# Tuning a nanobody against GrpE

The target is protein GrpE from a marine sediment metagenome.

Target sequence: MLRKDEAAGAENADALLKGIRIIYDQMLDILKSHGVEQIKALGETFNPALHEAMMQKAEPDRKENIVLEEFQKGYKINDRVIRPSKVIVNTLTSEQVAQQQEQEEADLQEQTTDEPTNTD

Starting nanobody, numbered sequentially along its chain: QVQLQESGGGLVQPGGSLRLSCAASGSVGGIKFMGWYRQPPGKQREWVATIFRSGEINYADSVKGRFAISRDNAKNTVYLQMNDLKPEDTAVYYCNALLYYGISWGQGTQVTVSS

Predicted structure:
Amino acid sequence: MLRKDEAAGAENADALLKGIRIIYDQMLDILKSHGVEQIKALGETFNPALHEAMMQKAEPDRKENIVLEEFQKGYKINDRVIRPSKVIVNTLTSEQVAQQQEQEEADLQEQTTDEPTNTD
Amino acid sequence: QVQLQESGGGLVQPGGSLRLSCAASGSVGGIKFMGWYRQPPGKQREWVATIFRSGEINYADSVKGRFAISRDNAKNTVYLQMNDLKPEDTAVYYCNALLYYGISWGQGTQVTVSS
């Protein structure tokens, strides 16, 4: 069996997983105190200094060049990349980018013209 | 598929220059960007420069002002002009290209900066 203790089923597995998570979090805190940081990737703008793109996807509802998925976490020490994050990047056509820019501009105009007024 | 062929590596004295080329062939229309990486002796591979299909260019801090990436769209070739070379620039230089379904790497070309 994968467990050393007398197994009572899911309850013992849950306790082991929680204990492993606590130790993992403590190890991450120790590494961070020594300057090791996980590279932020998911939802960030793709940056070839931090991220290694493995493939493209087209999600028109997301910004061009945003990181859509992270296959492998990356790490840096004191701003020096040890290992880049391995990611999937959003790739839109020029037409799709132009449509996003038109929608963004229209939303900005609506926001500025529809600001609430203080009336007493 | 995309095949990448690097060329232009060699032995050069400190302060010298080299120009690397990376010719892409095959199904090149889906390439989002091409880039250069290098692996110094006994060290991990590190990013050098990227040129996107849009024309946007990014450089690693260690090469800014000394290296210039460019592209010839008619030849599907990306270049890396390396000026003011230093011994720490010694590495195997790799070209890559991001495709829709994956990434393609070249075989690498050796650059050695030594007196």

Every structure and effect on binding described here is computed rather than measured.

## 1. F33N and L99E

The binder's F33, in CDR1, rests against the target's F46 and A53, while L99 in CDR3 makes a backbone hydrogen bond to target Q56. When F33N and L99E are modeled, the complex is greatly destabilized.

No reliable pose emerges. Replacing hydrophobic side chains with polar ones may be costly, but neither change can be blamed individually.

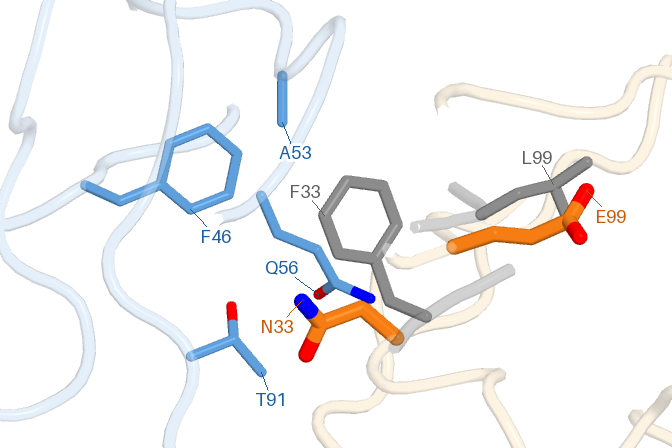
F33N and L99E near target F46, A53, Q56 and T91, with old side chains gray, new ones orange and target residues blue. Here and below, any dashes link polar atoms that lie close in one sampled model; the text goes by what most predictions agree on, which may be fewer bonds.

## 2. Y100L

In CDR3, Y100 lies against target Q56, and their backbones share a hydrogen bond. Y100L makes predicted binding weaker.

The leucine touches target T93 instead, and losing the hold on Q56 probably explains the setback.

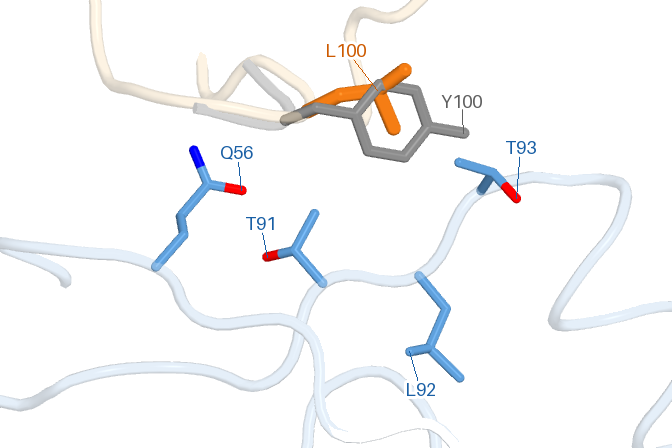
Y100L near target Q56, T91, L92 and T93, with the old binder overlaid on the new pose.

## 3. L98I and L99V

CDR3's L98 lies along target A53, M54, M55 and Q56, and both it and L99 make backbone hydrogen bonds to Q56. Compared with the starting design, L98I with L99V produces much looser predicted binding.

The binder's placement is uncertain. Both replacements branch close to the backbone, which might distort this stretch of loop.

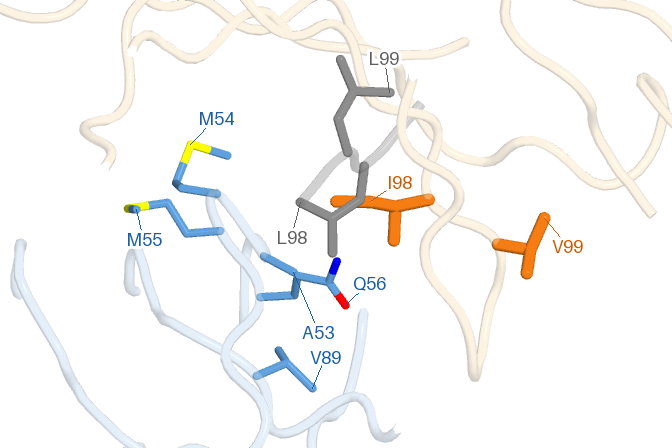
L98I and L99V beside target A53 through Q56 and V89.

## 4. K32L and I103L

CDR1's K32 forms a salt bridge with target E64, hydrogen bonds to N65, T91 and the N90 backbone, and presses against Q56, V89 and T91. CDR3's I103 grazes target A53 and M54. K32L with I103L is predicted to make the binder far inferior to the current lead.

No dependable pose is found. Leucine cannot reproduce lysine's polar bonds, a plausible cause, though I103L may contribute.

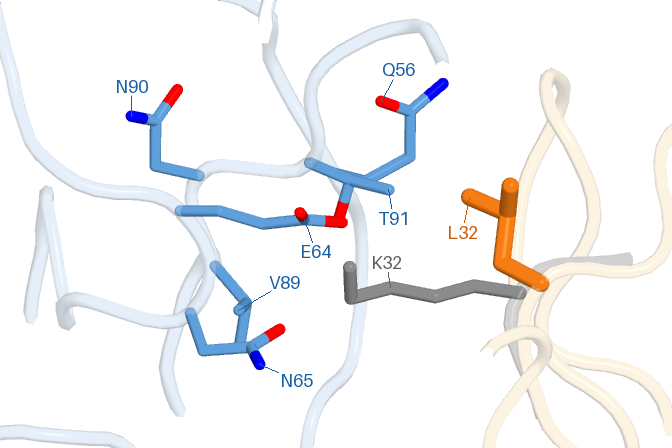
K32L among target Q56, E64, N65, V89, N90 and T91.

## 5. F33L and Y100L

The lead is still the starting design, where F33 touches target F46 and A53, and Y100 engages target Q56. This candidate combines F33L and Y100L. Predicted verdict: a gain, and both changes carry forward.

L33 keeps the F46 contact, and this time L100 retains the backbone bond to Q56. Since Y100L alone hurts, F33L appears to make the difference, perhaps by letting the loops settle differently.

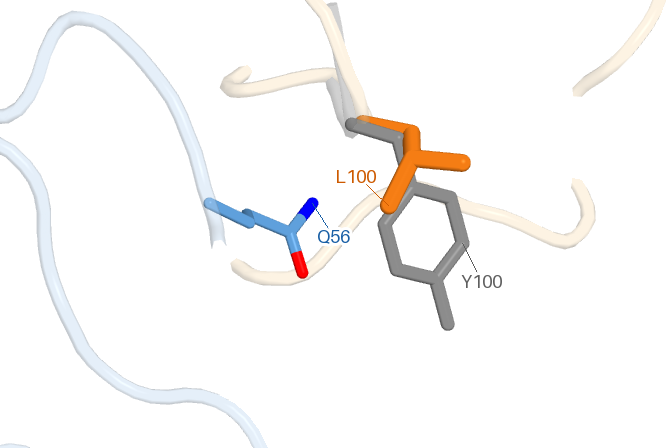
Y100L beside target Q56.

## 6. L33F and F52Y

In the new lead, L33 touches target F46, and CDR2's F52 meets target F46 and P48. Modeling L33F with F52Y leaves the complex strongly destabilized.

There is no trustworthy pose to inspect. The starting design accommodates F33, so suspicion falls on tyrosine's added hydroxyl or on the pair together.

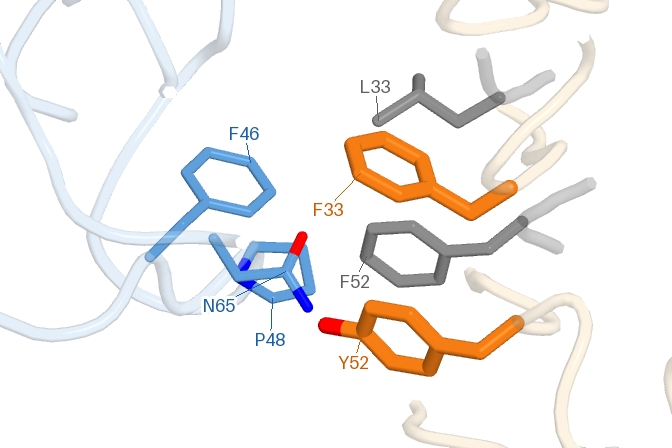
L33F and F52Y near target F46, P48 and N65.

## 7. L33V and L98Y

The binder's L33 sits against target F46, and its L98 spans target A53 through Q56. L33V with L98Y makes predicted binding much weaker.

The new contacts are unresolved. Valine may fall short of F46, or tyrosine may be too bulky against the target strand.

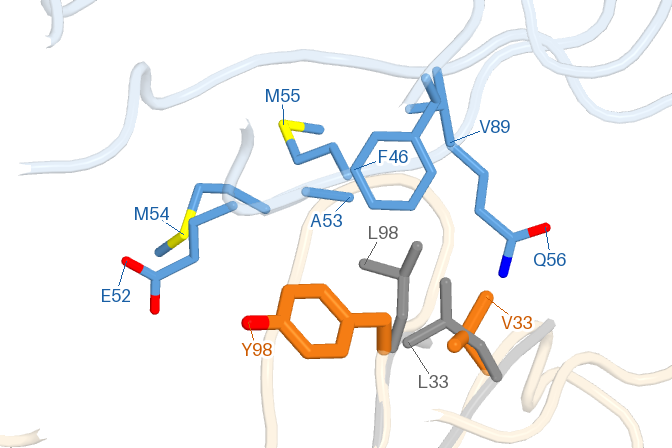
L33V and L98Y overlaid on the earlier pose, near target F46, E52 through Q56 and V89.

## 8. L99P

The binder's L99 engages target Q56 through a backbone hydrogen bond. Against the current lead, L99P produces tighter predicted binding, and the change is kept.

Proline preserves that bond, and binder I103 gains a backbone-to-backbone hydrogen bond with target M54, although binder K32 and L98 lose their packing against Q56. Proline's ring restricts the backbone and may hold CDR3 in a shape that suits the target strand.

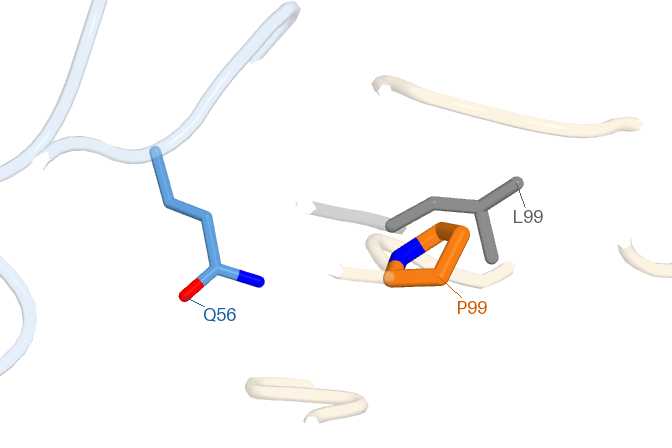
L99P beside target Q56.

## 9. L33F and L100F

The binder's L33 contacts target F46, while its L100 now only brushes target Q56. L33F with L100F is expected to leave binding roughly on par with the current lead, which stays.

F33 reaches both F46 and A53, and F100 settles against Q56, but binder L98 loses contact with A53. These effects may cancel.

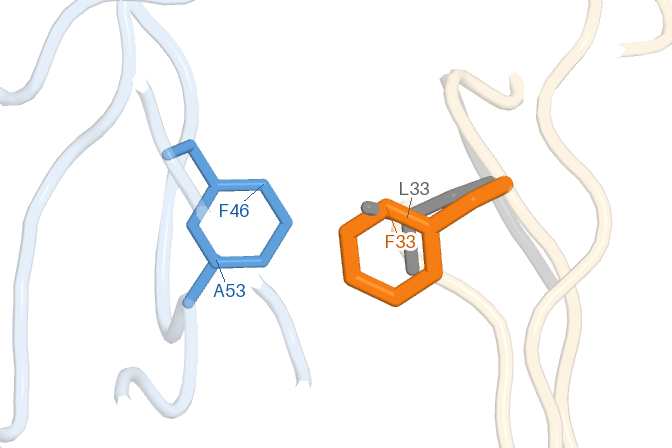
L33F beside target F46 and A53.

## 10. T50Y and L100Y

CDR2's T50 rests on target P48, and binder L100 skims target Q56. The changes are T50Y and L100Y. Computed verdict: a large loss.

No convincing pose results. Y100 fits in the starting design, so crowding near P48 from the much larger Y50 seems the likelier cause.

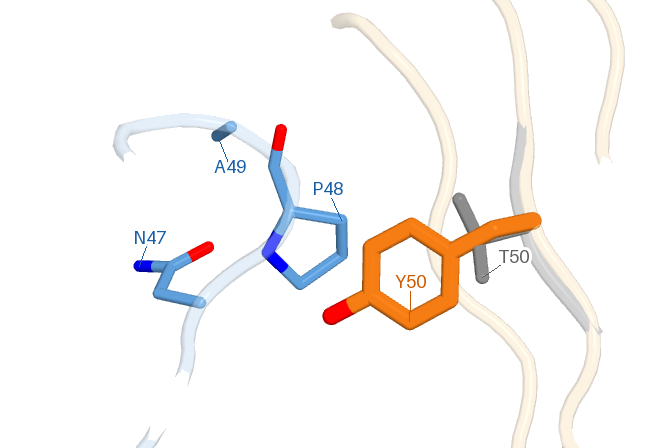
T50Y overlaid on the earlier pose, near target N47, P48 and A49.

## 11. G30T and T50I

CDR1's G30 makes a backbone hydrogen bond to target Q56, and binder T50 touches target P48. When G30T and T50I are modeled, the complex is sharply destabilized.

Its geometry is uncertain. Threonine may disfavor a backbone shape that glycine allows, or isoleucine may crowd P48.

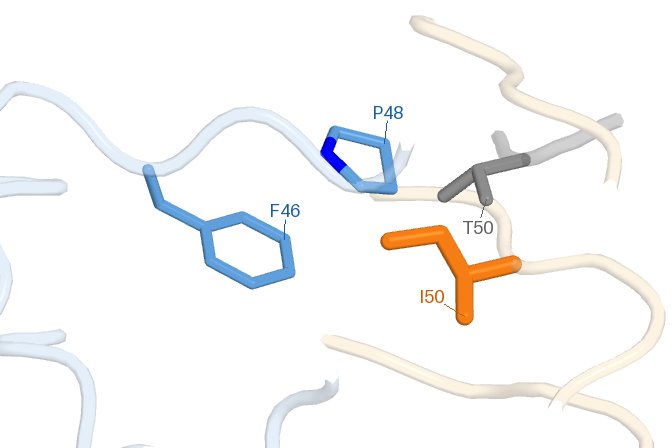
T50I beside target F46 and P48.

## 12. K32G and I103V

The binder's K32 holds its polar network around target E64, while its I103 touches target M54 and bonds to that residue's backbone. K32G with I103V makes predicted binding far weaker.

The pose shifts: G32 only grazes target Q56 and T91, and V103 skims target A53 and M54. Binder L33 leaves target F46, and binder T50 and F52 leave P48. Instead, F52 meets target N65 and T91, and binder R53 meets target T93. Losing two anchors together probably lets the binder slide.

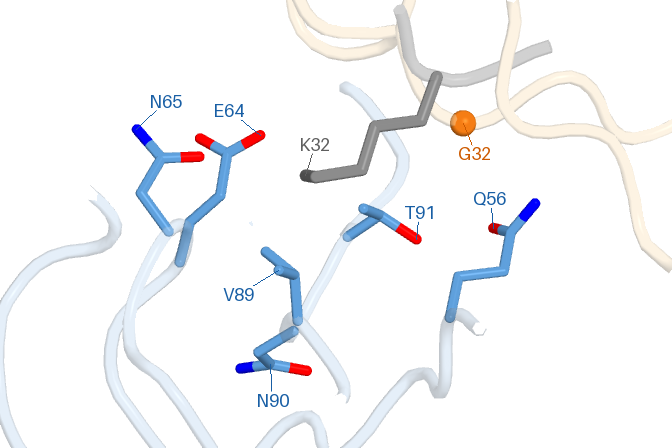
K32G among target Q56, E64, N65, V89, N90 and T91.

## 13. T50I and F52S

The binder's T50 and F52 both contact target P48, and F52 also meets target F46. Relative to the current lead, T50I with F52S produces much looser modeled binding.

No clear pose appears. Serine probably cannot replace the ring's hydrophobic surface, though T50I may also cost something.

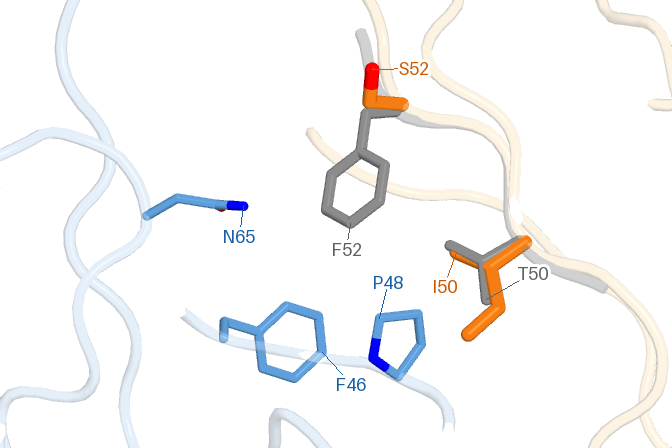
T50I and F52S overlaid on the earlier pose, near target F46, P48 and N65.

## 14. F52G

This candidate changes only F52, the binder's ring against target F46 and P48. F52G is predicted to make the binder greatly inferior to the current lead.

The pose is unresolved, but this single change points to F52 itself. Glycine removes the packing surface and may also loosen CDR2.

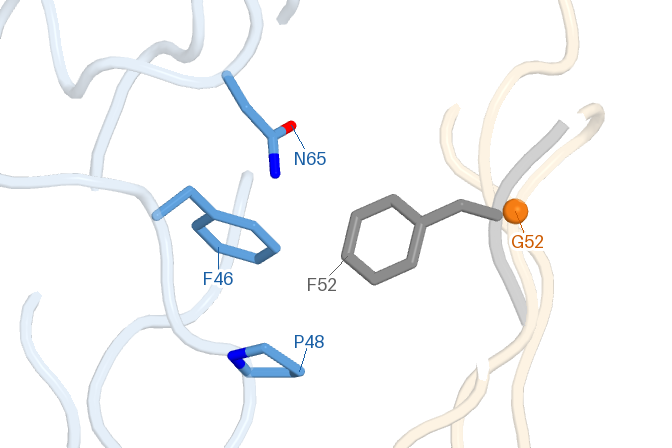
F52G overlaid on the earlier pose, near target F46, P48 and N65.

## 15. R53S

CDR2's R53 lightly touches target T91 and L92, and this candidate tries R53S. Predicted verdict: about neutral, so the lead keeps its arginine.

Serine makes no consistent target contact, suggesting that this position contributes little.

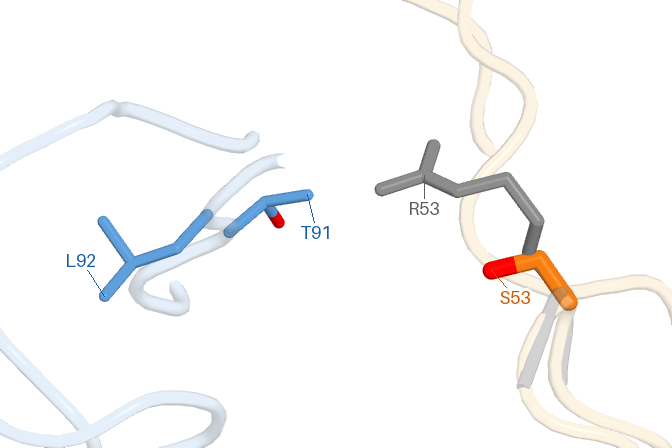
R53S near target T91 and L92.

## 16. L98M

The binder's L98 lies against target A53, M54 and M55, with a backbone hydrogen bond to Q56. When L98M is modeled, the complex is heavily destabilized.

No reliable contacts are available to explain why. Methionine is also hydrophobic but is unbranched and more flexible, so leucine's particular shape may matter.

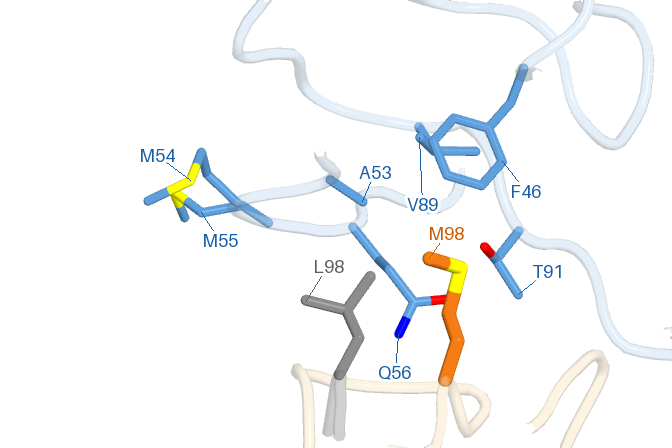
L98M near target F46, A53 through Q56, V89 and T91.

## What this target wants from a binder

The best design is candidate 8, carrying F33L, L99P and Y100L. It is predicted to bind far better than the start, with moderate confidence in the modeled interface.

Final sequence: QVQLQESGGGLVQPGGSLRLSCAASGSVGGIKLMGWYRQPPGKQREWVATIFRSGEINYADSVKGRFAISRDNAKNTVYLQMNDLKPEDTAVYYCNALPLYGISWGQGTQVTVSS

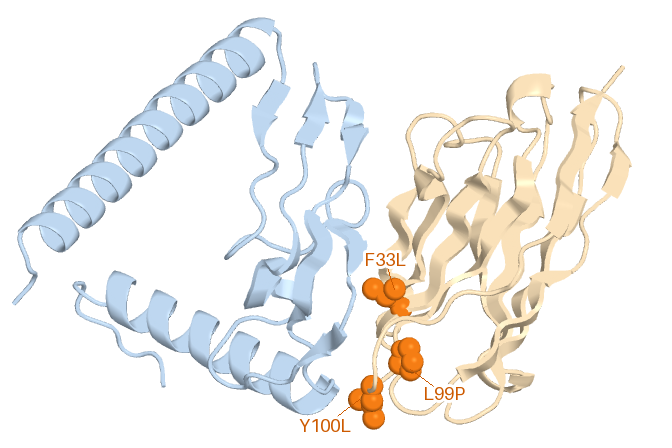
The final complex, with the target pale blue, the binder pale orange and side chains that differ from the start as orange spheres.

Around target F46 and P48, the predictions favor a largely hydrophobic surface, supplied by binder L33, W47, T50, F52 and N58. They favor keeping phenylalanine at 52 and probably a small residue at 50. Position 33 suits leucine, though phenylalanine does about as well when paired with F100.

Along target A53 through Q56, they favor leucine at binder position 98, proline at 99, and backbone hydrogen bonds from binder G30, L98, P99 and I103. Near target E64, N65, N90 and T91, the long, positively charged binder K32 appears to be the anchor. Binder positions 53 and 100 look more forgiving, although 100 depends on context.

The clearest changes to avoid are F52G and L98M, each a large predicted loss alone. Removing K32, enlarging T50 and placing polar side chains at 33 and 99 also look unfavorable, but that evidence comes only from paired changes.